A lone tryptophan sat on a beta strand in the binding site of this target, a DUF2442 domain-containing protein from Runella. Nearby lay hydrophobic side chains and an aspartate-rich loop. The binder was a 121-residue nanobody, numbered here sequentially rather than by an antibody scheme.

Target sequence: MTQLQGYIGIQPTIKKIGFTSGGKMSVEFLDGRKIVTPLNRFPSIEKLSAQQRKAWQIIDGIMFSFVDCDEVYHISQLLGKDEFEK

Starting nanobody: QVQLVESGGGLVQAGGSLRLSCAASGFTIRSLVAHWYRQAPGKEREWVAAIGTDGSNTHYADSVKGRFTISRDNAKNTVYLQMNSLKPEDTAVYYCNVRKYRFRGRATHYWGQGTQVTVSS

Predicted starting complex, target first:
Amino acid sequence: MTQLQGYIGIQPTIKKIGFTSGGKMSVEFLDGRKIVTPLNRFPSIEKLSAQQRKAWQIIDGIMFSFVDCDEVYHISQLLGKDEFEK
Amino acid sequence: QVQLVESGGGLVQAGGSLRLSCAASGFTIRSLVAHWYRQAPGKEREWVAAIGTDGSNTHYADSVKGRFTISRDNAKNTVYLQMNSLKPEDTAVYYCNVRKYRFRGRATHYWGQGTQVTVSS
């Protein structure tokens, strides 16, 4: 039986939120994966100041927000799928 | 029933220290992000500190960095603010806030009644 490659069955749990020098947001996961995305589809994040962006919080391992933000973002919004399977 | 109660405020001389507590009853704060805010007379309420659900991921306003430390004890259902090197500018009512986030909805905020901190020069 061939051992499966990739991350099938591995929960994509958020480790930290960062912002790159090119003005993009990075989402790093506990398993070492990182997703880097432009902010043009996240206007509530795009309008935050640099100081506000540093005050990120992780909710339930799979969502994130910021101190001056009442919206919460799910990791599925980074990949364009409403929910991950399972 | 659902209640946040702050305690530990009082009068202290500049340079002194206070430890604020925020105890939750009627609900569990373990899964909620916690904050401290403060409001001085005649000013808008301002954010002071935030802490993630597991006690990590702390953030502070620039005005308090290096002097204040937020912490939590989920077993005691309580959030703390250790305030050191207090200045007269820190005089305010300090409020505990916890947030329940909803995907595709607005966050629900729970507030305590506040505790007065007065720093004399």

Every structure and every effect on binding came from a prediction model's assessment of the interface, with nothing measured. Each trial altered the template, meaning the best design so far.

## Trial 1: Neighbors in CDR3

Y101K/R102N/F103Y changed a stretch of the nanobody's CDR3 loop. Tyr101 had rested on the target's Ile59, Ser65 and Val72, and Phe103 on its Val72, His74 and Gln77, while Arg102 grazed Val72. Predicted binding was far weaker, and the model could not place the nanobody reliably. Lysine's charge may have suited the hydrophobic patch poorly.

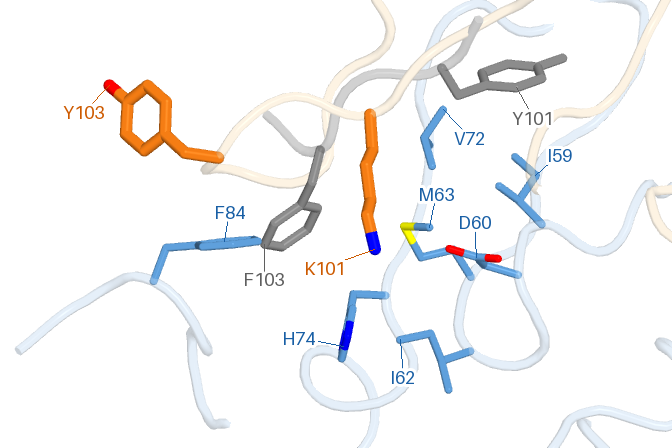
Y101K/F103Y near the target's Ile59, Val72 and His74, with old side chains gray, new ones orange and target residues blue. Each close-up shows one of several predicted models, with close polar atoms joined by dashes; the text goes by what most predictions agree on, which may be fewer bonds.

## Trial 2: Removing hydroxyls

S31N/Y101F/R102I removed Tyr101's hydroxyl and replaced both the peripheral Arg102 and Ser31, which had no steady partner. The combination was predicted to be neutral, so the template stayed. Phe101 covered the same target residues, suggesting that the ring sufficed there. Hydrogen bonds appeared to the target's Gln57 and Asp68, while a salt bridge to its Asp82 and a backbone bond to its Asp70 disappeared.

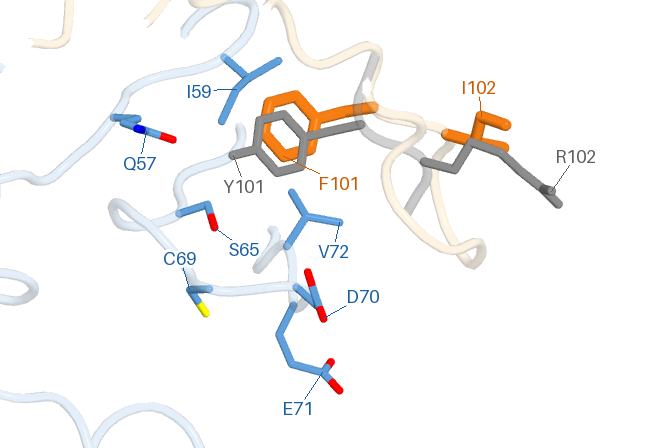
Y101F/R102I beside the target's Ile59, Ser65 and Val72.

## Trial 3: Two histidines and a tyrosine

H59L/Y101L/H109R replaced Tyr101 and two hydrogen-bonding histidines. The nanobody's His59 had engaged the target backbone at Lys54 and Trp56, and His109 the target's Asp70. This variant came out behind in the prediction, without a dependable pose. Leucine's side chain cannot make those backbone bonds, which may have contributed.

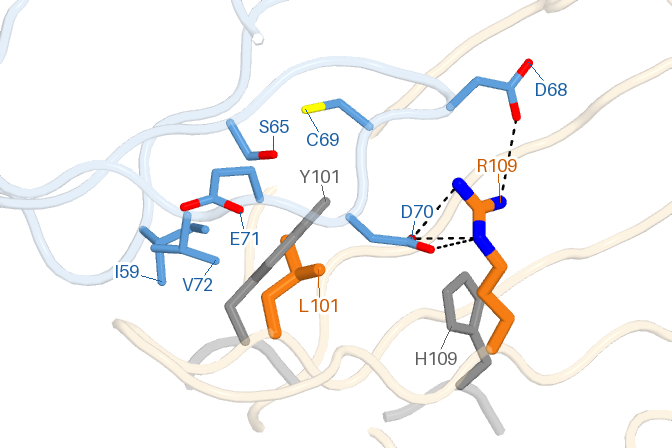
Y101L/H109R with the target's Ile59, Asp70 and Val72.

## Trial 4: A lysine in CDR2

S31N/N57K changed the unpartnered Ser31 and the nanobody's Asn57, which had leaned on the target's Trp56 and made a backbone hydrogen bond with its Gln57. The pair was predicted to be deleterious, and placement became uncertain. Since S31N had appeared in a neutral combination, the long, charged lysine was the likelier cause.

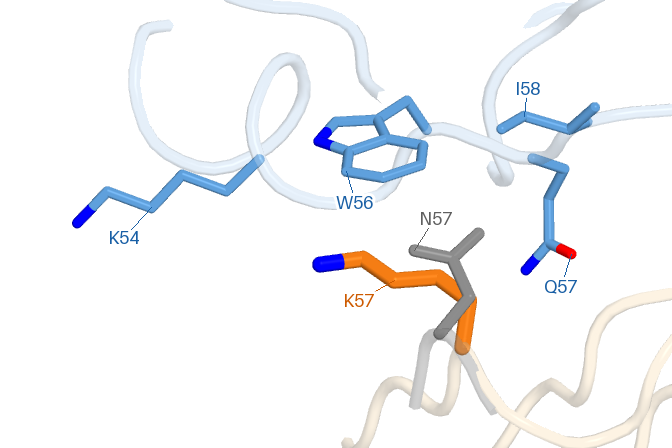
N57K next to the target's Lys54, Trp56 and Gln57.

## Trial 5: A proline in CDR3

I51H/Y101P replaced Ile51, which only brushed the target's Gln57, and Tyr101 on the hydrophobic patch. Predicted binding weakened, and no clear arrangement emerged. Proline restricts the backbone and probably could not cover the surface that tyrosine had.

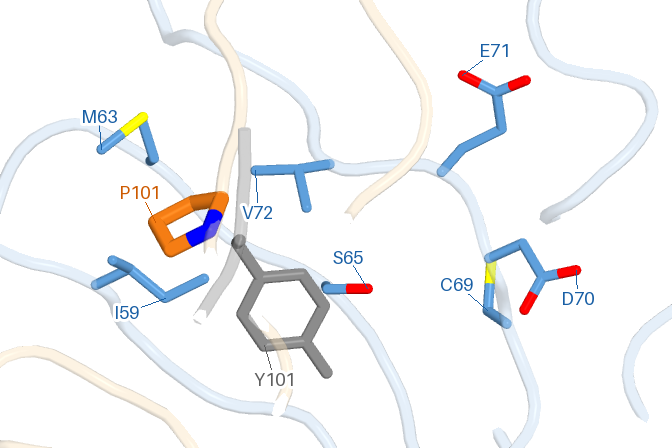
Y101P near the target's Ile59, Ser65 and Val72.

## Trial 6: Smaller side chains

H35S/R99N/Y101M trimmed three nanobody residues. His35 had grazed the target's Val67, Arg99 had hydrogen-bonded to that valine's backbone, and Tyr101 had covered the patch. The variant came out ahead in the prediction and became the template.

Met101 kept tyrosine's partners and added the target's Asp70, which Asn99 also skimmed; Ser35 had no steady contact. The nanobody's Ser31 and Tyr37 gained hydrogen bonds to the target's Asp60 and Asp68, respectively, and Thr53 met target Ile59, though Ala107 lost its backbone bond to Asp70. Smaller side chains may have let the nanobody settle differently, but no single change could be credited.

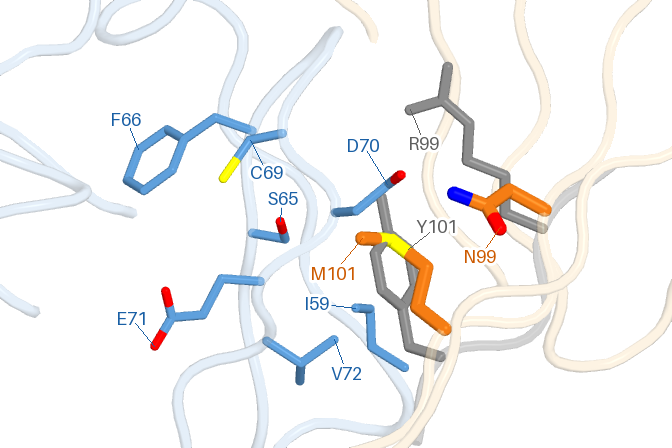
R99N/Y101M with the target's Ile59, Ser65, Asp70 and Val72.

## Trial 7: Positions 101 and 104

M101F/R104M replaced the new methionine on the patch and Arg104, the salt-bridge partner of the target's Asp82. Predicted binding was weaker. Phe101 missed target Asp70, Met104 found no steady partner, and the recent Ser31 and Thr53 contacts vanished. The lost bridge may have mattered, although trial 2 had shed it without a net cost.

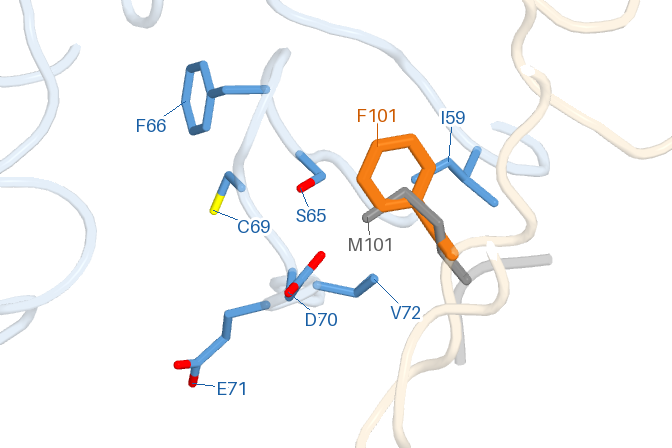
M101F beside the target's Ile59, Ser65 and Val72.

## Trial 8: Amides in CDR3

M101I/F103Q/A107N changed Met101 and Phe103, both lying against the target's Val72, and Ala107, which touched its Asp70. The design fell far behind in the prediction and had no reliable pose. Trading an aromatic ring for polar glutamine plausibly removed important hydrophobic packing.

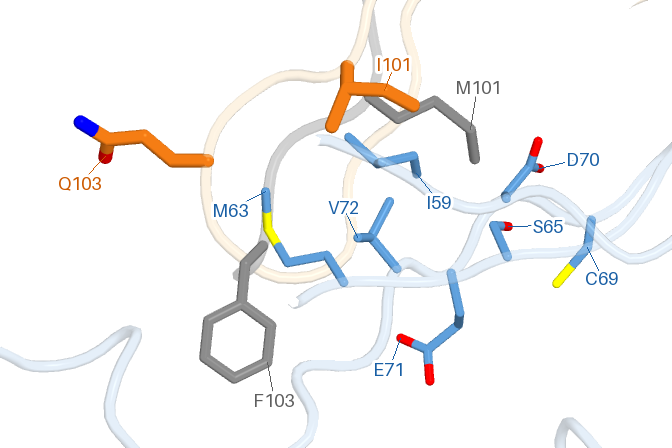
M101I/F103Q near the target's Ile59, Met63 and Val72.

## Trial 9: Two larger side chains

G52Y/H109F replaced Gly52, in light contact with the target's Ile58, and His109, hydrogen-bonded to its Asp70. These changes were predicted to be strongly deleterious, leaving the complex poorly defined. Tyrosine may have crowded the target strand, and phenylalanine could not supply histidine's hydrogen bond.

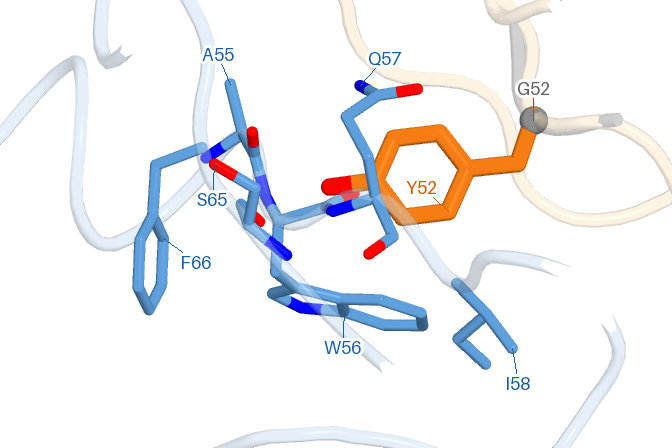
G52Y, laid onto the template's pose, by the target's Trp56, Gln57 and Ile58.

## Trial 10: One change in each CDR

S31H/H59M/R104N altered Ser31, bonded to the target's Asp60; His59, bonded to its Lys54 and Trp56 backbone; and Arg104, paired with its Asp82. Predicted binding was much weaker, with no trustworthy placement. Disturbing several polar anchors at once was a likely reason.

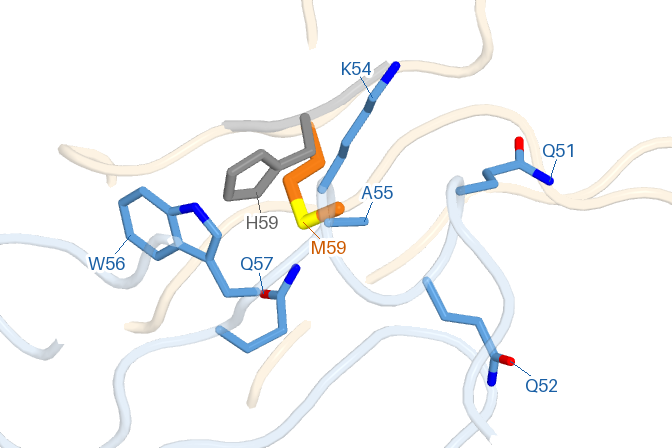
H59M, overlaid on the template's pose, by the target's Lys54, Ala55 and Trp56.

## Trial 11: Facing the aspartates

S31D/R104I/A107I changed residues that had contacted the target's Asp60, Asp82 and Asp70, respectively. The variant came out far behind in the prediction, its position unresolved. An added negative charge and two greasy side chains probably made poor partners for these acidic groups.

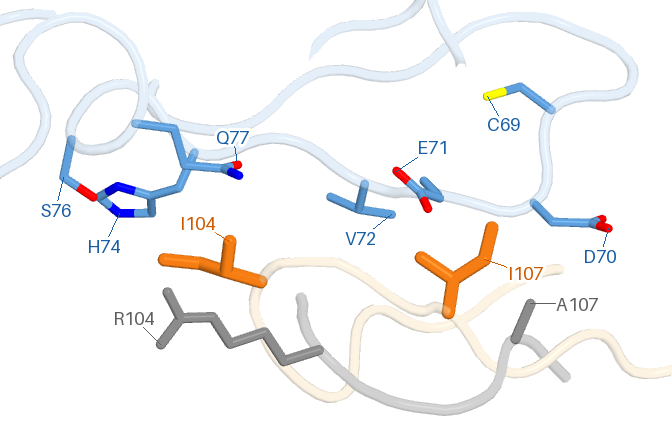
R104I/A107I with the target's Asp70, Val72 and His74.

## Trial 12: Relocating an arginine

V33R/R102F replaced Val33, which rested on the target's Gln57, and Arg102, which grazed its Val72. Predicted binding weakened. Arg33 hydrogen-bonded to the target's Gln57 and Cys69 backbone, and Phe102 stayed peripheral. However, the Ser31 and Thr53 contacts disappeared and Met101 left target Ser65, suggesting that the bulky arginine shifted the interface.

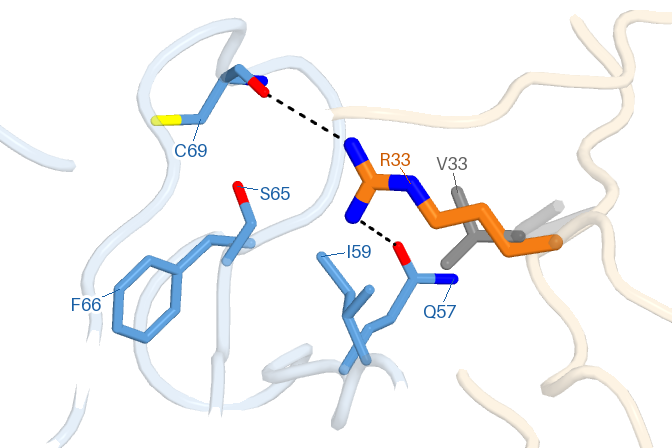
V33R near the target's Gln57 and Cys69.

## Trial 13: An aromatic pair

M101Y/F103W restored tyrosine in place of the patch-covering Met101 and enlarged Phe103, which had lain against the target's Val72, His74 and Gln77. Predicted binding was stronger, making this the template.

Trp103 additionally reached the target's Met63 and Tyr73, while Tyr101 hydrogen-bonded to its Phe66 backbone. The nanobody's Asn57 gained a backbone bond with target Gln57, though the Ser31 and Thr53 contacts were lost. Broader packing and the tyrosine bond may both have helped.

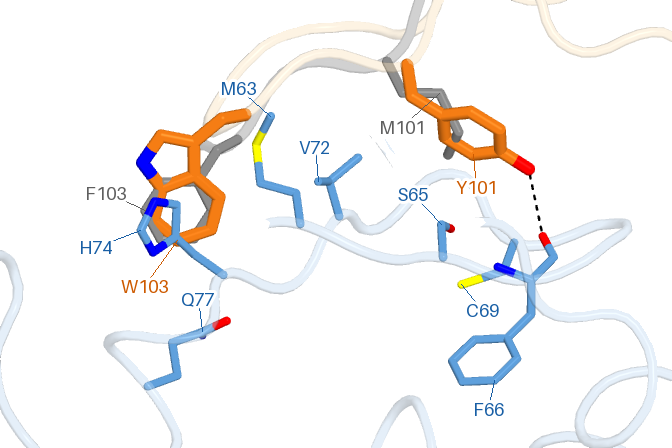
M101Y/F103W among the target's Met63, Phe66, Val72 and His74.

## Trial 14: Trimming CDR1 and CDR2

S31G/I51V shortened Ser31, again without a steady partner, and Ile51, at the fringe of the target's Gln57. The pair was predicted to be beneficial and was carried forward. Neither position gained contacts, but Tyr101 added a hydrogen bond to the target's Cys69 backbone. The effect may have been indirect, through loop positioning.

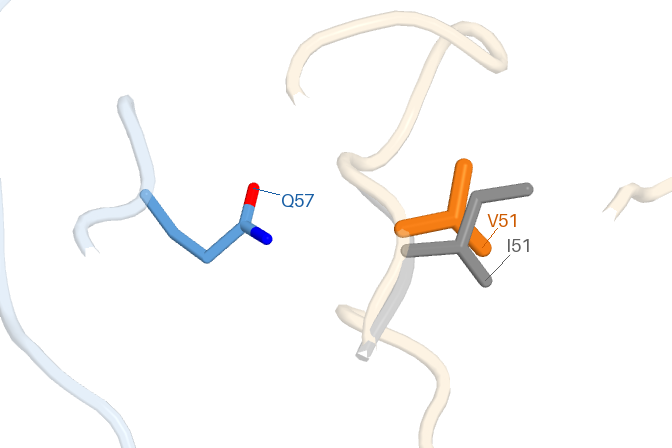
I51V beside the target's Gln57.

## Trial 15: Two reversions and an aspartate

V51I/S56D/W103F changed the nanobody's Val51 and Ser56, both brushing target Gln57, and Trp103, spread across the surface around target Val72. The variant came out behind in the prediction. Ile51 still brushed Gln57, Asp56 had no steady contact, and Phe103 fell short of target Tyr73. The smaller ring was one possible cause, though the changes could not be separated.

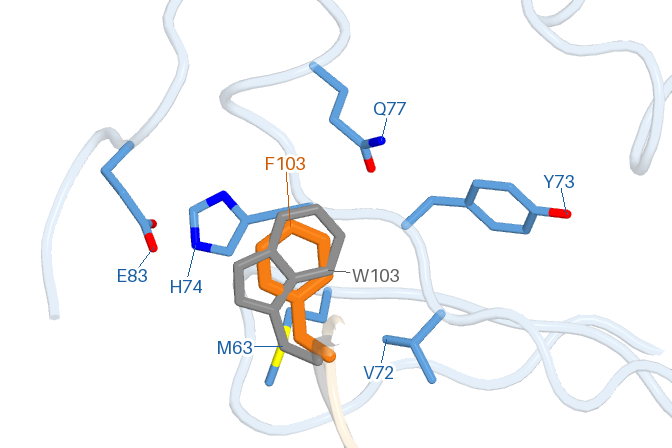
W103F with the target's Met63, Val72, Tyr73 and His74.

## Trial 16: One smaller, one larger

V51G/N99Y replaced residues that only lightly touched the target's Gln57 and Asp70, respectively. Predicted binding dropped sharply. Gly51 still grazed target Gln57, Tyr99 skimmed both it and target Phe66, and Tyr101 lost its bond to the Phe66 backbone. The new ring may have displaced Tyr101, or glycine may have loosened CDR2.

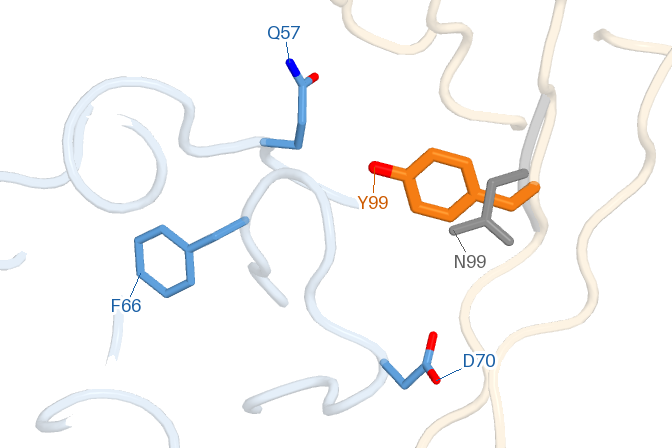
N99Y near the target's Gln57, Phe66 and Asp70.

## What the predictions favored

The best design came from trial 14 and carried S31G/H35S/I51V/R99N/F103W. It came out far ahead of the start in the prediction, with moderate confidence in the modelled interface.

Final nanobody: QVQLVESGGGLVQAGGSLRLSCAASGFTIRGLVASWYRQAPGKEREWVAAVGTDGSNTHYADSVKGRFTISRDNAKNTVYLQMNSLKPEDTAVYYCNVNKYRWRGRATHYWGQGTQVTVSS

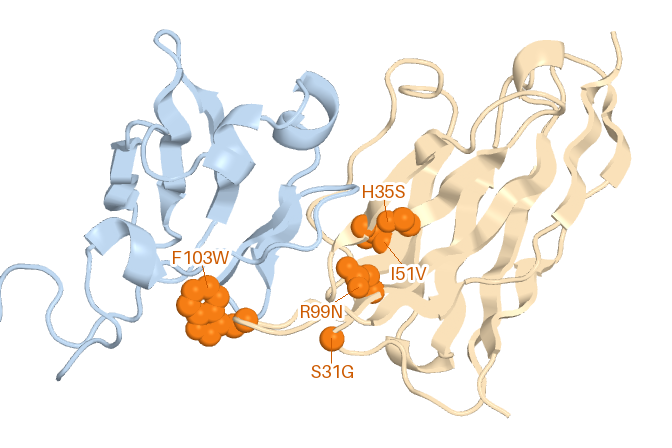
The final complex, with the target pale blue, the nanobody pale orange and side chains that differ from the start as orange spheres.

The predictions favored two aromatic nanobody residues around the target's Val72: Tyr101, combining packing with bonds to the target backbone, and Trp103, offering a broad ring. Phenylalanine and methionine were tolerated at 101 in some combinations, whereas designs with lysine, leucine, isoleucine or proline there fell behind.

Along the target strand holding Trp56 and Gln57, the preferred nanobody residues were compact Val33 and Gly52 and polar Asn57 and His59. Its Trp47 covered target Ala55 and Val67, while Tyr37 and His109 hydrogen-bonded to target Asp68 and Asp70, with small Ala107 alongside.

The predictions argued against bulk at nanobody positions 33, 52 and 99, hydrophobic replacements for His59, and losing the ring at 103. Because every trial combined changes, each of these preferences remained an inference.